The target is an archaeal GHMP kinase N-terminal domain-containing protein, and the sequence used may represent a single domain. Its binding site is a largely helical surface that mixes arginines with aromatic and other nonpolar side chains. The binder is an 80-residue minibinder.

Target sequence: MGILGKGTAHGACSLLHAAGLQMGASLALDLPVTVRLRDNPPKNEVEDPDELLPAVINAWQEFGHSLPKGDLHWMVNSKVPQRQGLKSSAAIAVAAIRALADATDTELEITQIIDMAVMAQRTSGVSITGSADDAWATATEGWKLVDPNVPAAEGVLLEGTGPISEEWYVLILLREERKERPDADSFAWHQQGFQQALNALQDGNELVCLTWNGRAMAGVLNDHIGRRLTNDAFVNGGRAAGITGSGNAIVIFTPSVSEPIYNRIKGWYESRAKDCELIETKVLNPPPVEESDNNE

Starting binder sequence: MKAIVKFDDLAIYRLDNGKPAMIDLELVSPGKYNVKIHLVNLDELGGSEEIFDEEIYIPDTVKTERLMEKLAKKVEEETS

Backbone model:
Amino acid sequence: MGILGKGTAHGACSLLHAAGLQMGASLALDLPVTVRLRDNPPKNEVEDPDELLPAVINAWQEFGHSLPKGDLHWMVNSKVPQRQGLKSSAAIAVAAIRALADATDTELEITQIIDMAVMAQRTSGVSITGSADDAWATATEGWKLVDPNVPAAEGVLLEGTGPISEEWYVLILLREERKERPDADSFAWHQQGFQQALNALQDGNELVCLTWNGRAMAGVLNDHIGRRLTNDAFVNGGRAAGITGSGNAIVIFTPSVSEPIYNRIKGWYESRAKDCELIETKVLNPPPVEESDNNE
Amino acid sequence: MKAIVKFDDLAIYRLDNGKPAMIDLELVSPGKYNVKIHLVNLDELGGSEEIFDEEIYIPDTVKTERLMEKLAKKVEEETS
Repeated sequence: MGILGKGTAHGACSLLHAAGLQMGASLALDLPVTVRLRDNPPKNEVEDPDELLPAVINAWQEFGHSLPKGDLHWMVNSKVPQRQGLKSSAAIAVAAIRALADATDTELEITQIIDMAVMAQRTSGVSITGSADDAWATATEGWKLVDPNVPAAEGVLLEGTGPISEEWYVLILLREERKERPDADSFAWHQQGFQQALNALQDGNELVCLTWNGRAMAGVLNDHIGRRLTNDAFVNGGRAAGITGSGNAIVIFTPSVSEPIYNRIKGWYESRAKDCELIETKVLNPPPVEESDNNE
Repeated sequence: MKAIVKFDDLAIYRLDNGKPAMIDLELVSPGKYNVKIHLVNLDELGGSEEIFDEEIYIPDTVKTERLMEKLAKKVEEETS
């Protein structure tokens, strides 16, 4: 009688674009997504021009699961801006799969959720790379470096908790929505920048990784304005800045201990990038592993 | 002169005269870069002055990191 199931996920930003080196990493951000599955039409039908949600249904069935009875309708409530490189499609796919699992009392391993989300994104064509790192980051916390050419159970090459959320303000400069898909040959031209991003990530430096990746992506996208906008963050005291995903949003990290830097960066973009919107979020870190000898 | 930010294609140096200089090497095509240099006032919102904007060929044998250091020294000499 209405809602059959509910699933949640969240947005993410890029640490390493998968098309650069055929491995990708994305960092979980507190940009929540909730998907509800219904047996009757909602007041506002979800707009799904890329047919992602039908592709989720197909992936669900391809993995051997049955659908709920009746006509199925979706509700999507998302804080993830679309077509900005913040992993909106992966988040919606993960949340939709979780809604189906809830509606059918199906228990899923996380790797099954990831594999279905990857299939749905590739089938609908919404992902430039179809990388599994987006699905991992929208379904869990921290980040994972992922080989997209193997199943999720085998694909995690490296992982980390991300920058400590309490130590960083995370600002996202939302720009015009992406209009052009990157040229595959452009990634090859910028492979050295992606390699520097990977080297930084392997050294445990997520913020340097994000910065290298974002600068390489500015070149891939031929985005001279975006390059300048990332430079502006550093000029104003930011510690990391980069274009996320395939653009066009820019993610900026500033130290939480410095309110003056935070205010300077906000004031700069509000005065100099009036056509853009600035939003704030935070890194989603995994819960600390608690060591306790408390036996009762 | 001290580097505040340093990447192969972007550096910000604090010059001895107190104002930071930002040097940006934007790749245009193989071996060809747009080189832009700004003097920046980190104490004032919106304060910057572009002092160099040229397209330069940089051979593969030249490390951009060393080029940035040379550019920073030249900026320091010319703005002192």

All structures and binding outcomes described here are computational predictions, and none has been measured.

The starting binder meets the site through its strands and loops. Binder D9 and D24 form salt bridges with target R215 and R227, and the backbones of D9 and L25 hydrogen-bond to R227. Binder F7 and D8 rest against target W212, while V5, L10, I12, M22 and V40 cover the patch around target F234 and V235. Further out, binder P30 meets target W189, and binder L45 lies near target W268.

Each variant carries mutations in the binder and is compared with the template, the best design up to that point.

## Variant 1: G47L

Introduce G47L and the prediction is no shift in binding. The loop residue G47 only grazes target W268, and leucine makes a similarly marginal contact with target R272. The added nonpolar bulk apparently finds no surface to bury itself against. The starting design remains the template.

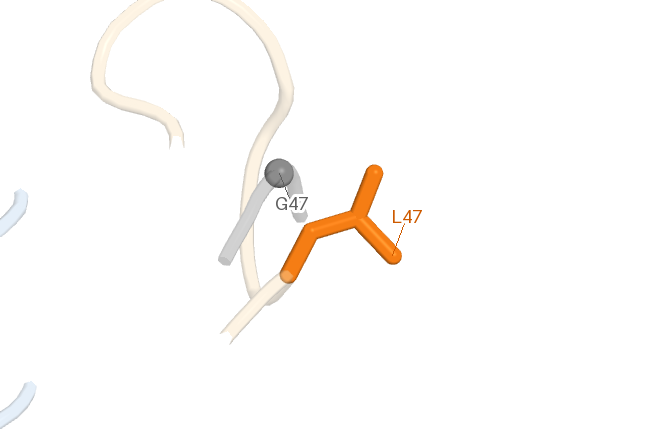
The G47L site, with no target residue near enough to draw; close-ups show the old side chain in gray, the new one in orange and target residues in blue. Only one of the repeated predictions is pictured each time, with dashes for its possible hydrogen bonds; the discussion ignores those that don't recur across predictions.

## Variant 2: M22A

Where M22A is made, the binder's predicted affinity is preserved. M22, in the third strand, packs against target N231 and V235, whereas alanine makes no persistent contact. The methionine thus seems to contribute little in this template, despite lying in the interface. The mutation is not retained.

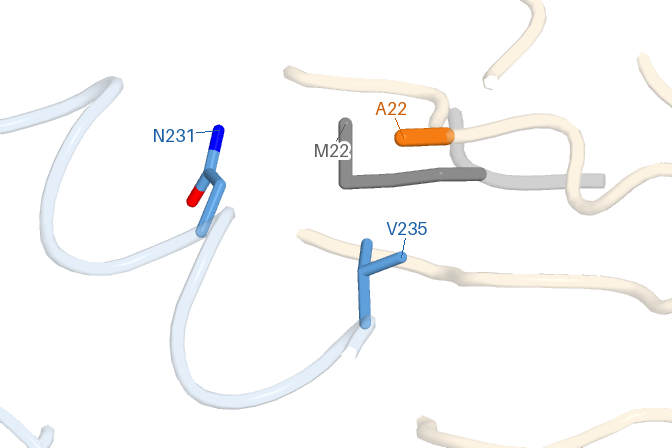
M22A with target N231 and V235.

## Variant 3: M22A and L45I

Per the model, combining M22A with L45I probably does not alter affinity for the target. A22 only brushes target V235. The loop residue L45 lies against target R264, G267 and W268, while the β-branched isoleucine makes light contact with G267, W268 and S271. Binder E26 also stops packing against target H224. These contacts appear dispensable at this stage, and the template is unchanged.

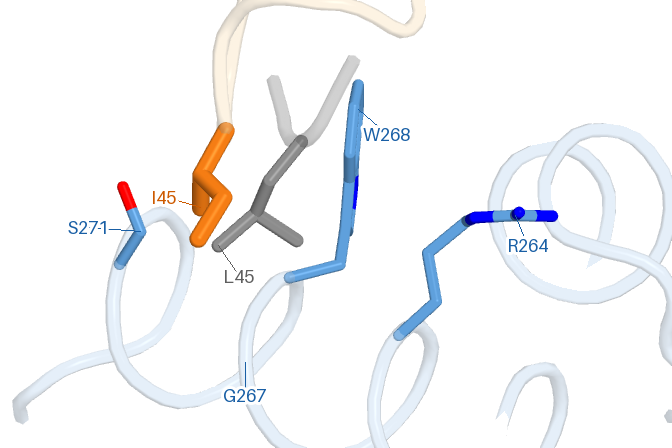
L45I with target R264, G267, W268 and S271.

## Variant 4: L25Y and E26P

Once L25Y and E26P are made, the binder is expected to grip the target far more loosely than the template does. In the template's third strand, the L25 backbone hydrogen-bonds to target R227, and E26 hydrogen-bonds to target H224 and packs against both residues. The variant cannot be placed reliably, so its contacts are unknown. Proline lacks an amide hydrogen and may distort the strand, but the bulkier tyrosine could also be responsible. Both mutations are discarded.

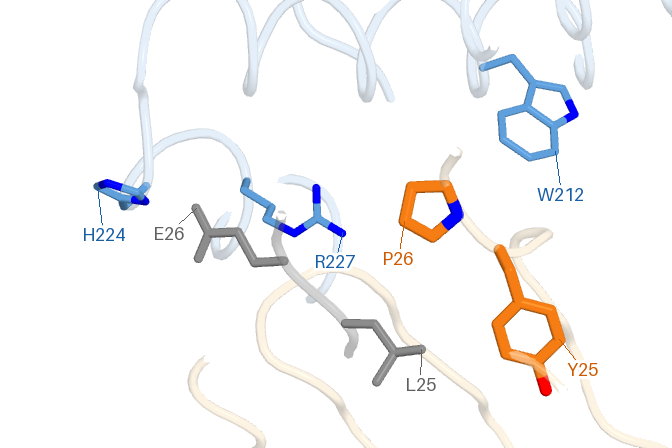
L25Y and E26P, overlaid on the template's pose, with target W212, H224 and R227.

## Variant 5: D9Q and P30Y

Introduce D9Q with P30Y and the result is a predicted decline in binding. D9 pairs its charge with target R215 and R227, and P30 rests on target W189. Both are loop residues, and no dependable binding mode emerges after their replacement. Neutral glutamine cannot form salt bridges, and tyrosine removes the backbone constraint of proline. Either could account for the decline, and neither is kept.

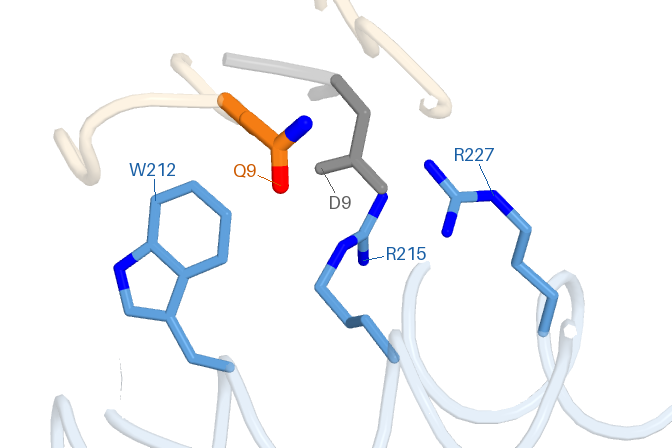
D9Q with target W212, R215 and R227.

## Variant 6: V62T

Where V62T is made, modelled affinity climbs. Position 62 lies in the binder's helix, and neither valine nor the similarly sized but polar threonine makes sustained contact with the target. Elsewhere, binder P20 gains contact with target V235 as M22 loses it, and binder L27 now packs against target H190. A small change in how the binder sits may be involved, although the contacts do not show how threonine would cause it. This variant becomes the template.

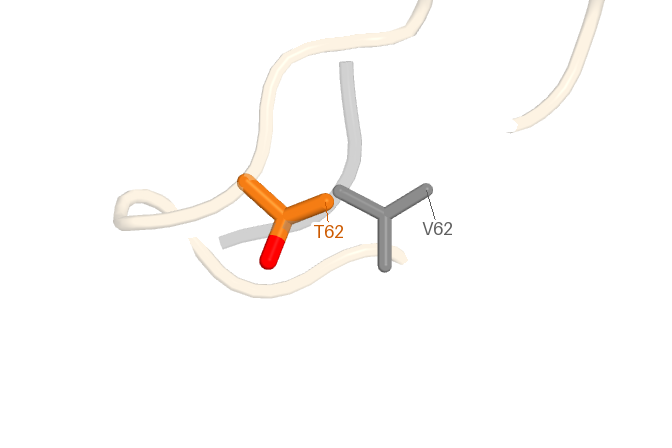
The V62T site, with no target residue within drawing range.

## Variant 7: L25Y and P30I

Per the model, L25Y together with P30I probably lowers affinity sharply. The template's backbone hydrogen bond from L25 to target R227 and its packing of P30 on target W189 cannot be assessed in the variant, whose placement is uncertain. L25Y has now accompanied large losses with different partners, which suggests that tyrosine suits this strand position poorly, though P30I may contribute. The template stays the same.

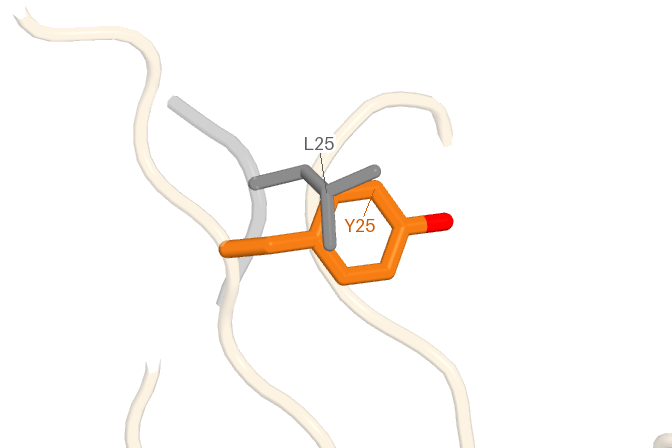
The L25Y site, shown without target residues because none is close enough.

## Variant 8: E26A and N41D

Once E26A and N41D are made, the binder is predicted to hold the target far more tightly than the template does. Alanine gives up the glutamate's hydrogen bond and packing with target H224 but still packs against R227. The loop residue N41 has no lasting target contact, and aspartate only skims target W268.

The clearer gains lie elsewhere. Binder H38 hydrogen-bonds to target R228, M22 packs against the same arginine, and F7 reaches target R215. A shorter side chain at position 26 may let the strands settle closer to these arginines, and D41 keeps the net charge unchanged opposite a basic surface. The effects cannot be separated, and both mutations enter the template.

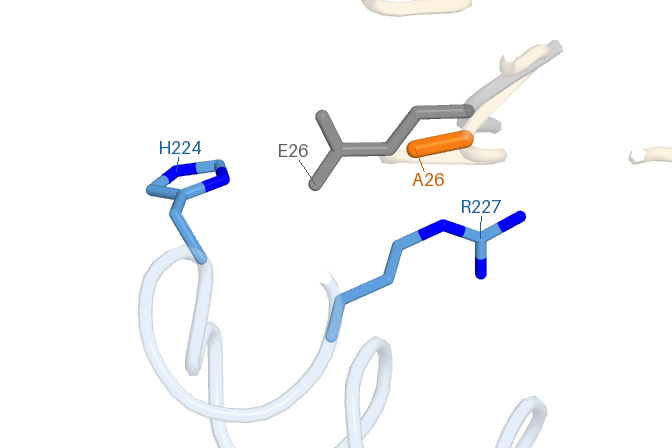
E26A with target H224 and R227.

## Variant 9: D9E and P30E

Introduce D9E with P30E and computed binding falls steeply. D9 packs against target W212 and R215 and forms salt bridges with R215 and R227. Glutamate retains the charge, yet loses the salt bridges and only grazes W212 and R215. E30 still contacts target W189, as proline does.

Binder F7 also loses target R215, D8 loses its hydrogen bond to target Q196, and L10 loses target N231. New contacts from binder L10, M22 and G46 to target F234, V235 and N236, respectively, do not compensate. Together with variant 5, this suggests that position 9 needs the short reach of aspartate as well as its charge, although both variants also replace P30. Neither mutation is adopted.

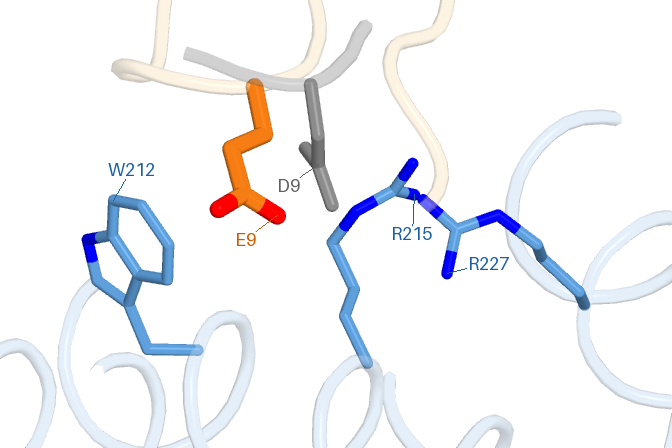
D9E with target W212, R215 and R227.

## Variant 10: L25Q and A26V

Where L25Q and A26V are made, predicted affinity drops markedly. Both template residues meet target R227, L25 through its backbone and A26 through packing, and the variant yields no trustworthy pose. Because L25 contacts the target through its main chain, its side chain may serve to hold the strand in place, a role that glutamine might fill poorly. Valine could also crowd R227. The template is retained.

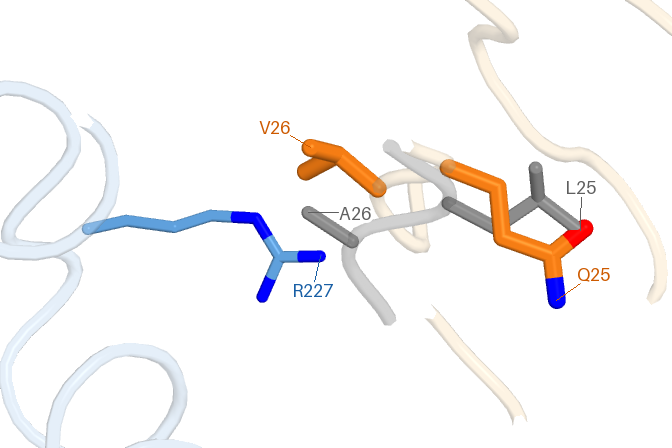
A26V and L25Q with target R227.

## Variant 11: F7M and L45P

Per the model, F7M with L45P probably boosts affinity for the target. In the first strand, F7 packs against target T211, W212, R215 and F234, and the more flexible methionine keeps only W212 and R215. L45 contacts target G267 in this template, whereas proline packs against target W268 and forms a backbone hydrogen bond to S271. Binder L10 also gains contact with F234.

Proline may fix the loop in a shape that suits the tryptophan, and L10 may take over part of the role of F7. Neither mutation is tested alone, and both are carried forward.

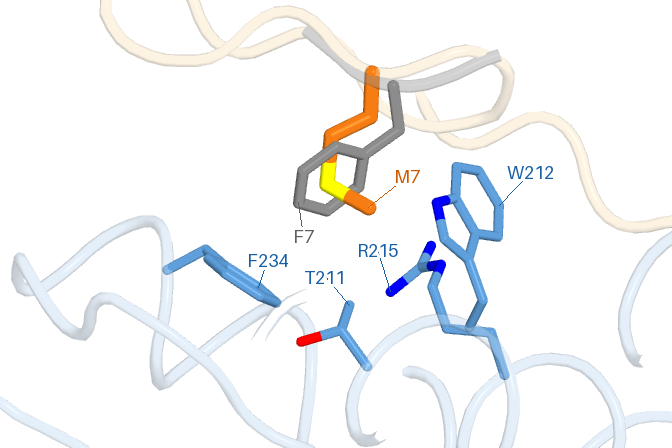
F7M with target T211, W212, R215 and F234.

## Variant 12: S29G and V40S

Once S29G and V40S are made, the modelled grip on the target is much looser than the template's. S29, in the third strand, contacts target W189, and glycine does not. V40, in the fourth, packs against target V235 and W268, which serine scarcely reaches. Binder M22 shifts from target R228 toward V235, and the hydrogen bond from H38 to R228 disappears. A small polar residue likely covers this nonpolar patch poorly, and glycine may also loosen its strand. Both mutations are dropped.

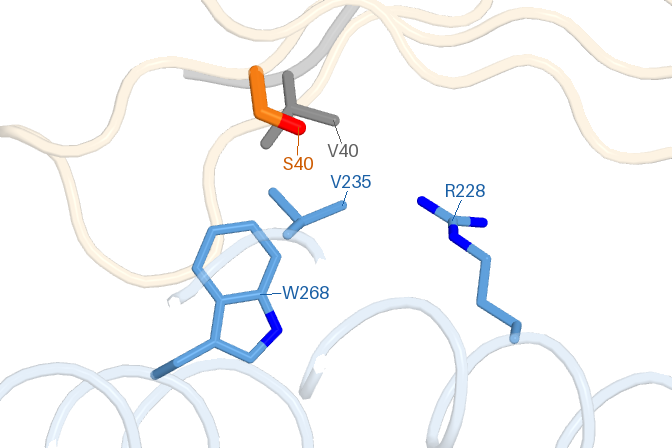
V40S with target R228, V235 and W268.

## Variant 13: E55V

Introduce E55V and no shift in binding is expected. Neither glutamate nor valine at this fifth-strand position engages the target consistently, which fits the neutral result. The template keeps E55.

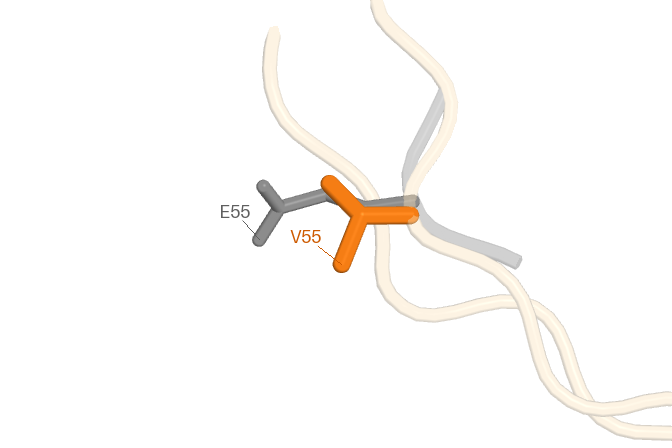
The E55V site, with no target residue near enough to show.

## Variant 14: L25E and P45W

Where L25E and P45W are made, computed affinity falls far below the template's. The mutations affect the L25 backbone link to target R227 and the P45 contacts with target W268 and S271, and the variant's position on the target is unresolved. Glutamate may fail to support the strand as leucine does. Tryptophan may be too large for a site that accommodates leucine, isoleucine and proline. Neither is carried forward.

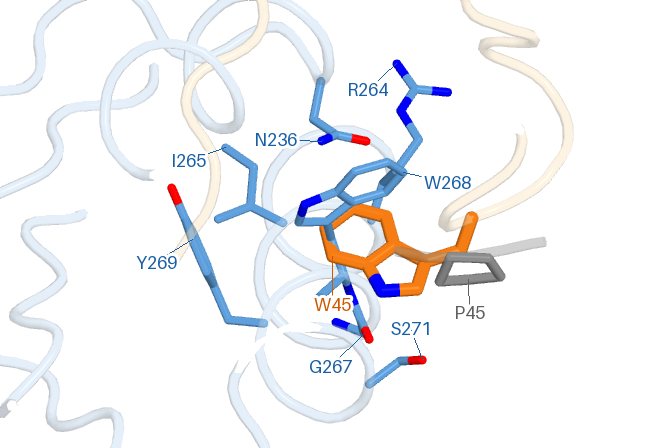
P45W, overlaid on the template's pose, with target N236, R264, I265, G267, W268, Y269 and S271.

## Variant 15: K19L

Per the model, K19L probably lowers affinity for the target. Neither lysine nor leucine at this third-strand position makes a stable target contact, so the contacts do not explain the decline. The template keeps K19.

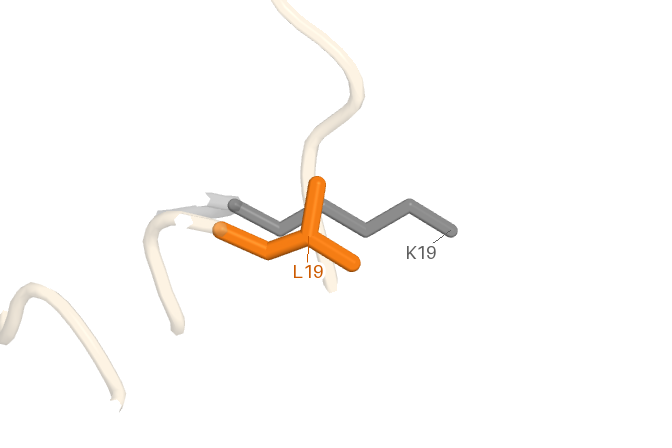
The K19L site, with no target residue close enough to include.

## Variant 16: M22T and H38V

Once M22T and H38V are made, the binder is expected to hold the target far more weakly than the template does. M22 packs against target R228 and N231, while H38, in the fourth strand, both packs against and hydrogen-bonds to R228. No credible pose is obtained for the variant. Valine cannot form that hydrogen bond, and the earlier tolerance of M22A points toward H38V as the cause. However, M22A was tested before M22 engaged R228, so threonine may share responsibility. Both mutations are rejected.

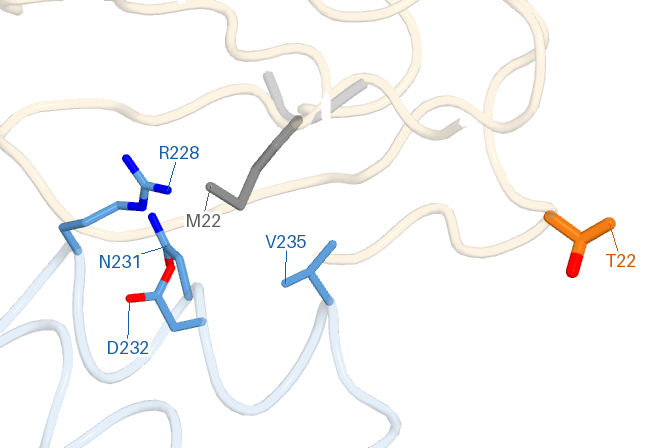
M22T, overlaid on the template's pose, with target R228, N231, D232 and V235.

## Final design

The best design is variant 11, which carries F7M, E26A, N41D, L45P and V62T. Its interface is modelled with confidence, and its predicted binding is far better than that of the starting design.

Final binder sequence: MKAIVKMDDLAIYRLDNGKPAMIDLALVSPGKYNVKIHLVDLDEPGGSEEIFDEEIYIPDTTKTERLMEKLAKKVEEETS

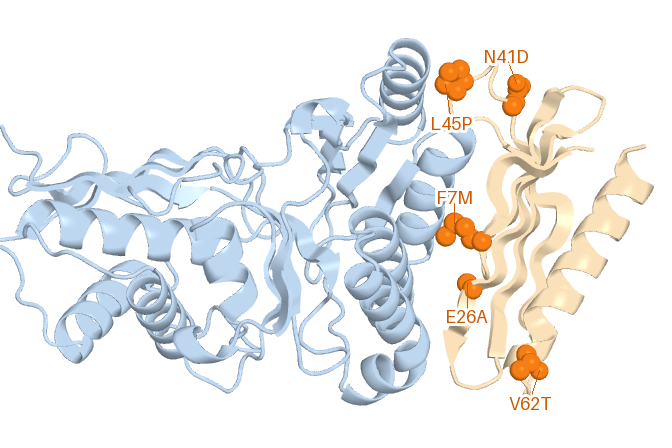
The final complex, with the target in pale blue, the binder in pale orange and side chains that differ from the start as orange spheres.

## What the target favors

The predictions favor short acidic side chains opposite target R215 and R227, supplied by binder D9 and D24. The adjoining strand does best with leucine at position 25, whose backbone bonds to R227, and a small residue at 26. Target R228 is served by hydrogen bonds from binder H38 and S48 and by packing from M22.

Around these arginines, the favored contacts are mostly nonpolar: binder M7 on target W212, L10 on F234, I12 on F234 and V235, V40 on V235 and W268, and a compact proline at 45 on W268. Binder L27, S29 and P30 cover the edge at target W189 and H190. Away from the interface, T62 and K19 are preferred for reasons that remain unclear.

The predictions disfavor lengthening or neutralizing D9, replacing L25 or P30, removing the hydrogen-bonding side chain at 38, making position 40 small and polar, and placing a bulky aromatic at 45. Each of these warnings comes from paired mutations, so it applies more firmly to the combinations tested than to any single residue.